# Designing a minibinder for a pectinesterase inhibitor domain

The target is a pectinesterase inhibitor domain-containing protein from Asteraceae.

Target sequence: MVMADRKLIESTCKATPSYNLCLTTLLSNPKSSSGDVSDLGLIMVGATRVKATQAIQHIKSLYRSHPELRRSLSECAQMYIAVVKADVPSAIQALDGGQPKFAEDGMADTAVEAQACERSFSGGGAHKSPVTLTEMNKGVENTANVARAIIRMLL

Starting binder sequence: DDDEELEELSDEIVAIIWQLRRYIREAAEGPSEELKKIIEALLKELIKLYKKYLKLNPSDDDRFEAEAMKAVVEKMIPKVEEFLKKLKKKLKKQ

Computed backbone of the complex, before any changes:
């Protein structure tokens, strides 16, 4: 089993839209070496939670320092609170309960919410998203989509 | 301040929002009277919990998160109500 874990990680990541993101994330977590595909999905969901939490903290800082962006930042906060408090916990619970369909839904919702945060600046708004927030939105979306691809292997 | 009670209510509210999003997605794919009743019950509970949430006072440290939660719930409620109206129409035509 241990000798097959590196091959499992590599074959799993080949099935995702971002092989390198998947590979580096899983290999940096020691639990990956003894995990099955469901455990690899849980690890990637956890990585998504970390990125979303960092985004919330950055939004909070921007909210204080950029009054001209507060409407869009409030919308972003709504999206990322839903990720951290609902999408991620539900995906974890669904994987633990053998219900990968619902876990995949949670990560799909996460990706949509990251996209919605980015789009909150371009709809009728006069101000562009800060570059650092755009990078975080892309990071959350990409990590969530990797998690989705792994979770789909359990369907 | 009421931060501990706000956190507990926030967890309950978020759980209901997640369930609403899931069941609305399922009902959009396959309308049913059972799904409609589930969504109606969850909306009633969301409104009940939100009324309790609005009576509490966050600390300065938690004010940002509390305001974001209020915005989430106030946006969600009319969306669910509108979805229920559309769902009721679909079920009557079946």
């Amino acid at each position: 089993m241990v000798m097959a874990d590196r091959k499992l990680i590599e074959s799993t990541c080949k099935a995702t839209p971002s092989y390198n993101l998947c590979l580096t994330t899983l290999l940096s977590n020691p639990k990956s070496s003894s995990g099955d595909v469901s455990d690899l999905g849980l690890i990637m969901v956890g990585a998504t939670r970390v990125k979303a939490t960092q985004a919330i903290q950055h939004i909070k800082s921007l909210y204080r320092s950029h009054p001209e962006l507060r409407r869009s930042l409030s919308e972003c906060a709504q999206m990322y609170i839903a990720v951290v408090k609902a999408d991620v916990p539900s995906a974890i619970q669904a994987l633990d309960g053998g219900q990968p369909k619902f876990a995949e839904d949670g990560m799909a919702d996460t990706a949509v919410e990251a996209q919605a945060c980015e789009r909150s600046f371009s709809g009728g708004g006069a101000h562009k998203s800060p570059v650092t927030l755009t990078e975080m939105n892309k990071g959350v979306e990409n990590t969530a989509n990797v998690a989705r691809a792994i979770i789909r292997m359990l369907l | 301040d009421d931060d501990e009670e706000l956190e507990e209510l926030s967890d309950e509210i978020v759980a209901i929002i997640w369930q609403l999003r899931r069941y609305i997605r399922e009902a959009a794919e396959g309308p049913s009277e059972e799904l409609k009743k589930i969504i109606e019950a969850l909306l009633k509970e969301l409104i009940k919990l939100y009324k309790k949430y609005l009576k509490l006072n966050p600390s300065d440290d938690d004010r940002f998160e509390a305001e974001a939660m209020k915005a989430v719930v106030e946006k969600m409620i009319p969306k669910v109500e509108e979805f229920l109206k559309k769902l009721k129409k679909k079920l009557k035509k079946q």

All structures and effects described here come from computation, not from experiment.

## Helix 1 and the target's charged surface

In terms of predicted binding, R to K at position 21 of the binder is an improvement over the starting design. The arginine forms salt bridges with target D87 and E113, whereas the lysine pairs with D87 and D109. Binder F64 and M69 also gain packing against target I59 and I81, so the benefit may not be purely local. K21 is carried forward.

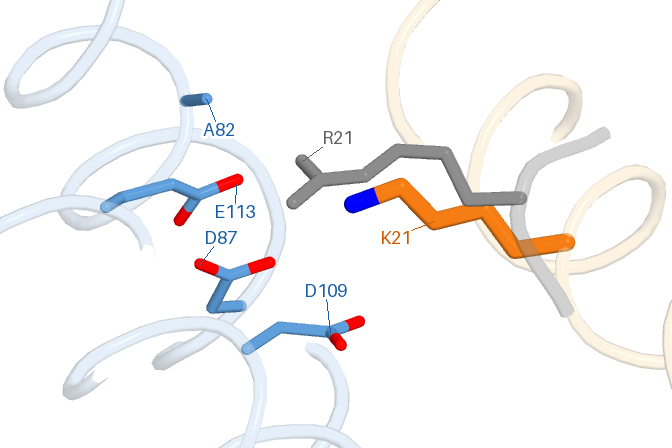
R to K at position 21 near target D87, D109 and E113, with the old side chain gray, the new one orange and target residues blue. Each close-up shows one of several predicted models, with close polar atoms joined by dashes; the text goes by what most predictions agree on, which may be fewer bonds.

With R to K at position 22, affinity probably sinks below the running best. The arginine packs against target F102, but the lysine variant has no reliably modelled position on the target. Arginine's flat guanidinium group may suit an aromatic neighbor in a way that charge alone cannot.

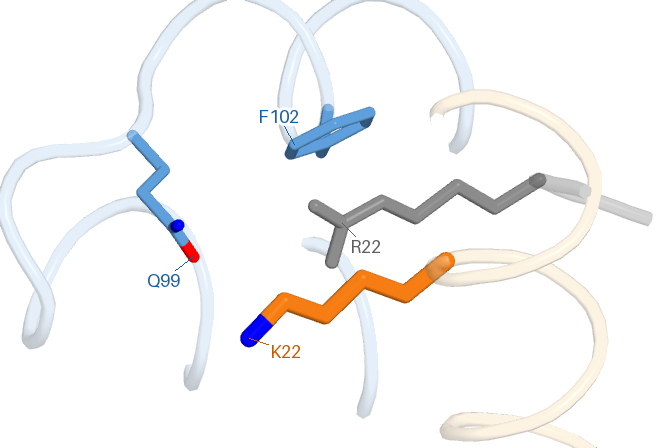
R to K at position 22, beside target Q99 and F102.

S to E at position 10 is predicted to bind far more tightly than the running best. The short serine only grazes target K85. Glutamate has the reach and the negative charge to form a salt bridge with it, which likely explains the gain. E10 stays.

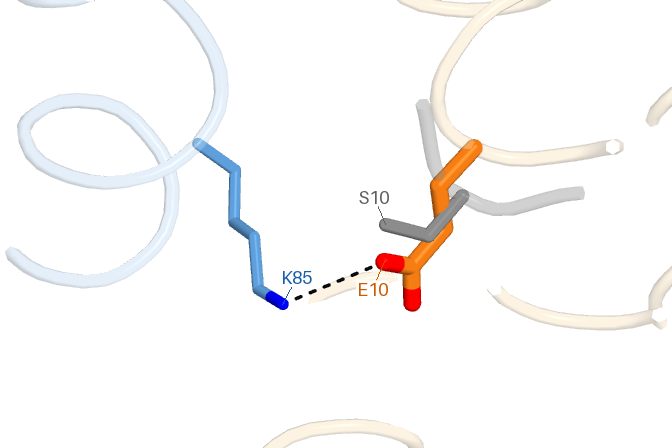
S to E at position 10, beside target K85.

## Helices 1 and 3 along the target's S74 to A86 stretch

Applied together, V to A at position 14 and A to K at position 71 are predicted to be highly beneficial for binding. The alanine packs against target K85, as the valine does. On helix 3, the lysine preserves the contact with target Q78 and adds a hydrogen bond to S74. Binder K21 also picks up target E113. This design cannot divide the credit between the changes, and both are kept.

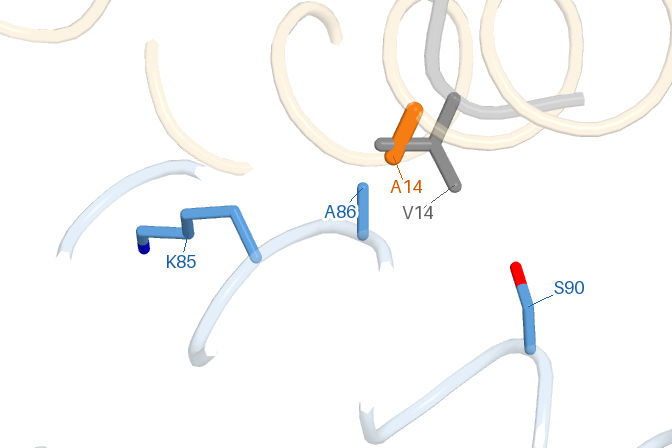
V to A at position 14, with target K85, A86 and S90.

With the running best as the baseline, K to A at position 71 lowers predicted affinity. Alanine still meets target Q78 but cannot hydrogen-bond to S74, and binder E65 loses its hydrogen bond to target Q57. Because A14 remains in place, this reversal shows that the lysine makes a contribution of its own, so K71 is retained.

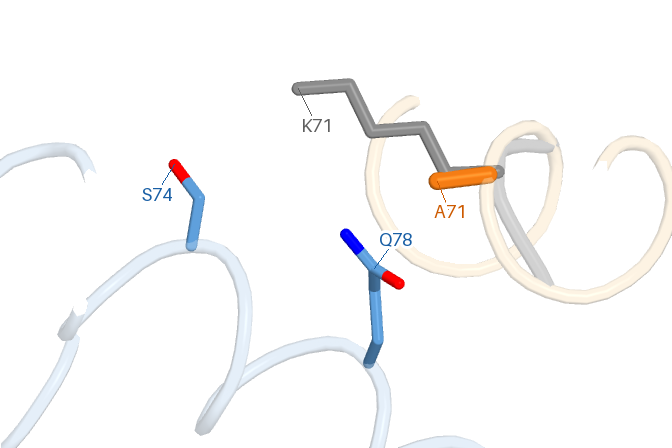
K to A at position 71, with target S74 and Q78.

For modelled binding, E to G at position 65 is a large step backward from the running best. The glutamate hydrogen-bonds to target Q57, forms a salt bridge with K60, and packs against K60 and I81. With glycine, no convincing complex emerges. Removing the side chain forfeits those interactions, and glycine may also weaken the helix.

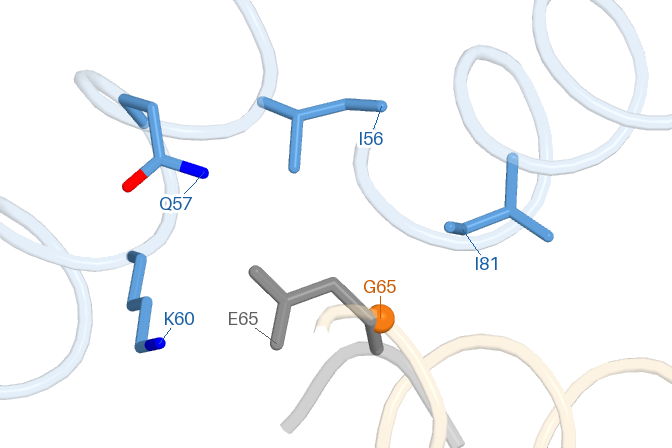
E to G at position 65, overlaid on the earlier design's pose, with target I56, Q57, K60 and I81.

The affinity of the design with A to M at position 14 probably falls far below the running best. Methionine touches target A86 as well as K85, and binder W18 gains target F102. However, binder A68 and M69 lose target I81, and binder R25 stops packing against target D105. A bulky residue here seems to shift the helices, gaining contact locally at a cost elsewhere.

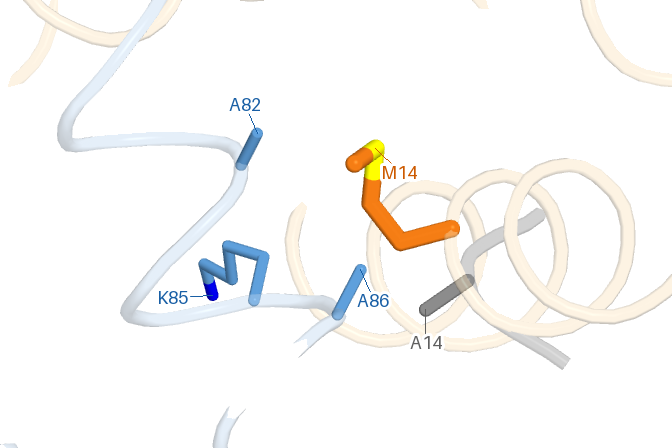
A to M at position 14, with target A82, K85 and A86.

## Helix 3 packing and the charges on either side

F to E at position 64 is expected to bind far more loosely than the running best. The phenylalanine rests against target I59, K60, Y63 and A77, while the glutamate variant cannot be placed with confidence. This largely nonpolar patch probably needs a hydrophobic partner, even though K60 offers a positive charge nearby.

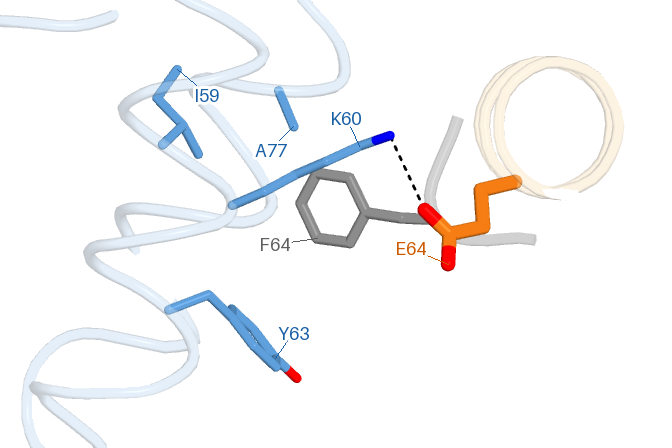
F to E at position 64, with target I59, K60, Y63 and A77.

Applied to this binder, R to K at position 25 is predicted to be very detrimental to binding. On helix 1, the arginine packs against target D105 and forms a salt bridge with D109. The lysine pairs with D105 instead and lies close to target K101. Losing D109 while approaching a like charge may explain why this swap fares so differently from the same one at position 21.

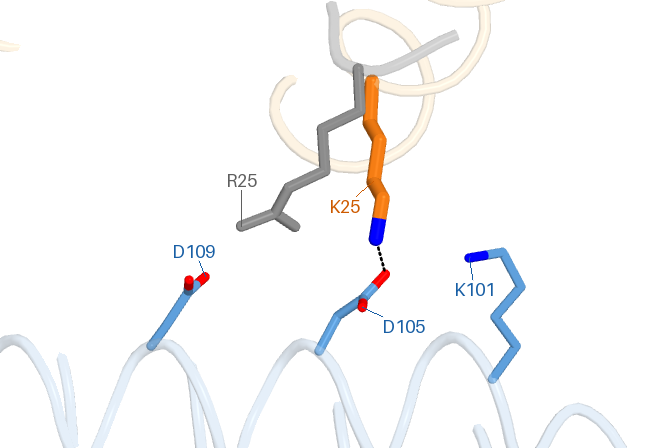
R to K at position 25, with target K101, D105 and D109.

Relative to the running best, E to W at position 65 together with V to Q at position 72 sharply lowers computed affinity. Tryptophan packs against target I56 and I81 but gives up Q57 and K60. The valine's packing against target Q78 becomes glutamine's faint contact with Q78, I81 and A82. Binder D11 gains a salt bridge to target K85, while binder K21 loses its bridge to D87. Either change, or both, could be responsible.

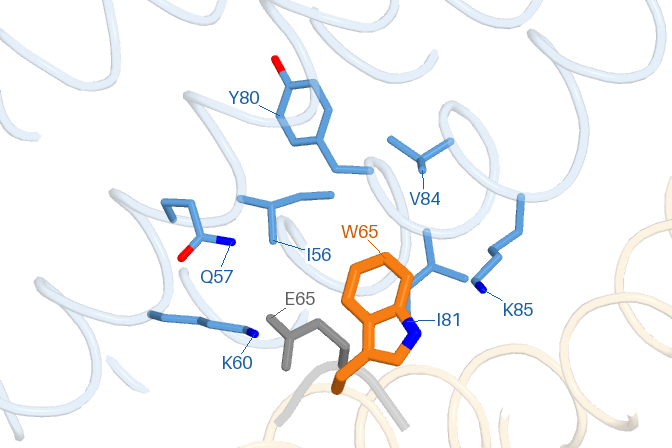
E to W at position 65, with nearby target residues including I56, Q57, K60 and I81.

## Helix 3 against target I81

In terms of predicted binding, A to R at position 68 is a major setback from the running best. The alanine sits against target A77 and I81, and the arginine variant yields no trustworthy binding arrangement. There is probably too little room between the helices for a long, charged side chain.

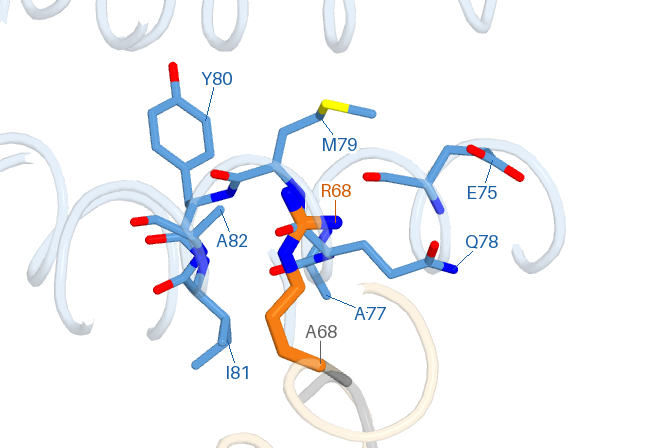
A to R at position 68, overlaid on the earlier design's pose, with target residues including A77, Q78 and I81.

With M to F at position 69, affinity probably rises above the running best. Both side chains pack against target I81 and K85, but the broad, rigid ring may fit them better. Binder D11 gains a salt bridge to target K85 and binder V72 reaches target A82, although binder K21 lets go of E113. F69 joins the running best.

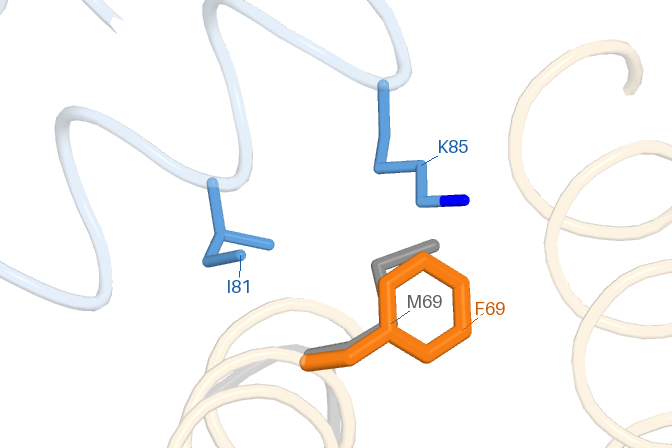
M to F at position 69, with target I81 and K85.

F to L at position 69 is predicted to bind more loosely than the running best. Leucine keeps target I81 but no longer touches K85. Binder D11 loses its salt bridge to K85, and binder E10 and E65 lose packing against target K85 and K60, respectively. Hydrophobicity alone seems insufficient: the ring may also hold K85 near its acidic partners.

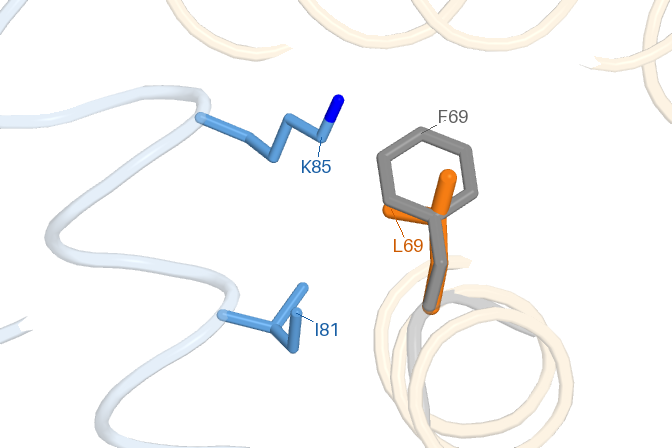
F to L at position 69, with target I81 and K85.

## Polar contacts around target S90 and K60

In this binder, R to Y at position 22 is predicted to be detrimental to binding. In the running best, the arginine packs against target F102 and now also hydrogen-bonds to Q93 and to both the side chain and backbone of S90. Tyrosine keeps only F102, while binder W18 trades target A86 for F102. With lysine also disfavored, the site appears to want arginine's combination of a flat face and hydrogen-bond donors.

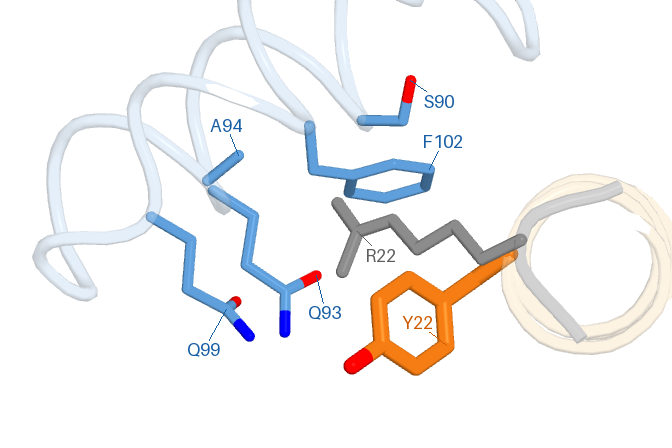
R to Y at position 22, with target S90, Q93, A94, Q99 and F102.

Against the running best, E to K at position 65 lowers expected affinity. Lysine packs against target I56 and I81, but the hydrogen bond to Q57 and the salt bridge to K60 disappear. Binder V72 also loses target A82. As with glycine and tryptophan, the missing carboxylate is a plausible cause.

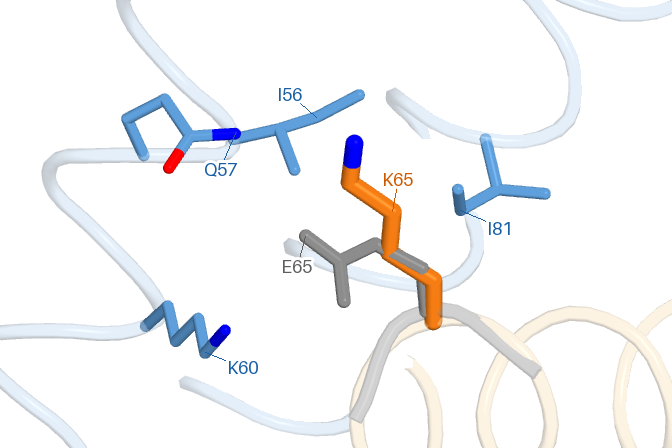
E to K at position 65, with target I56, Q57, K60 and I81.

For computed binding, E to L at position 10 combined with E to Q at position 65 is a step backward from the running best. Leucine makes no lasting target contact, so this position's salt bridge to K85 is gone. Glutamine, similar to glutamate in size but uncharged, touches only target I56. Binder A68 trades target I81 for Q78, V72 loses A82, and K21 regains E113. The result fits a preference for acids at both positions but does not separate their effects.

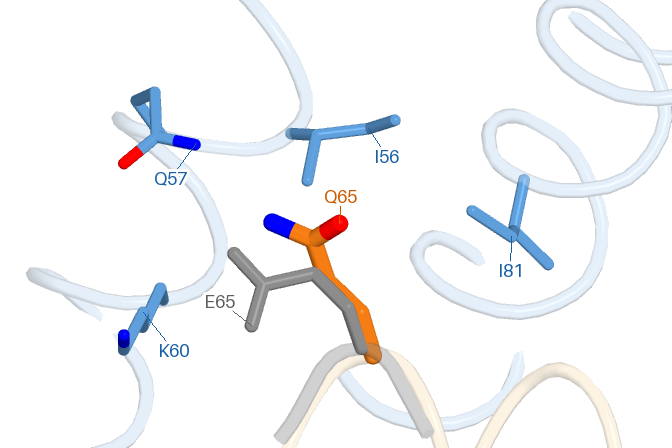
E to Q at position 65, with target I56, Q57, K60 and I81.

## What the target wants from a binder

The best design overall carries E10, A14, K21, F69 and K71. Its modelled interface is confident, and it is predicted to bind far better than the starting design.

Final binder sequence: DDDEELEELEDEIAAIIWQLKRYIREAAEGPSEELKKIIEALLKELIKLYKKYLKLNPSDDDRFEAEAFKKVVEKMIPKVEEFLKKLKKKLKKQ

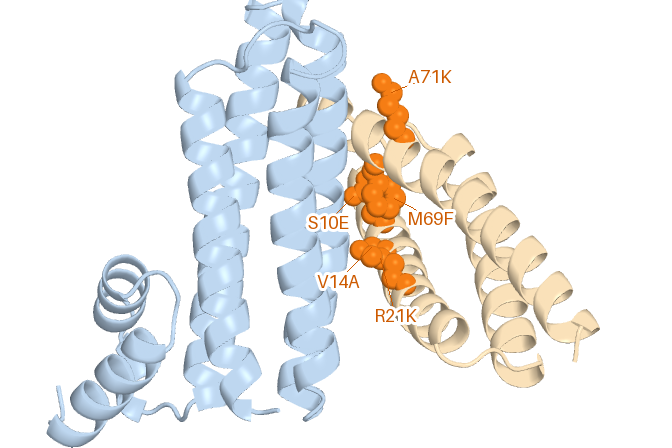
The whole final complex, with the target pale blue, the binder pale orange and side chains that differ from the start as orange spheres.

On helix 1, the predictions favor charges that complement the target. Binder E10, supported by D11, meets target K85, while binder K21 and R25 meet the acidic patch around D87 and D109. Binder R22 links target S90, Q93 and F102. Lysine is preferred at position 21, but arginine at 22 and 25.

On helix 3, they favor phenylalanine at 64, against target I59 and Y63, and at 69, against I81 and K85. Glutamate at 65 serves target Q57 and K60, and lysine at 71 reaches S74. Alanine suits the apparently close approaches at 14 and 68.

The predictions argue against bulk at positions 14 and 68, an acid at 64, a smaller hydrophobe at 69 and loss of the acid at 65. They also warn against treating lysine and arginine as interchangeable.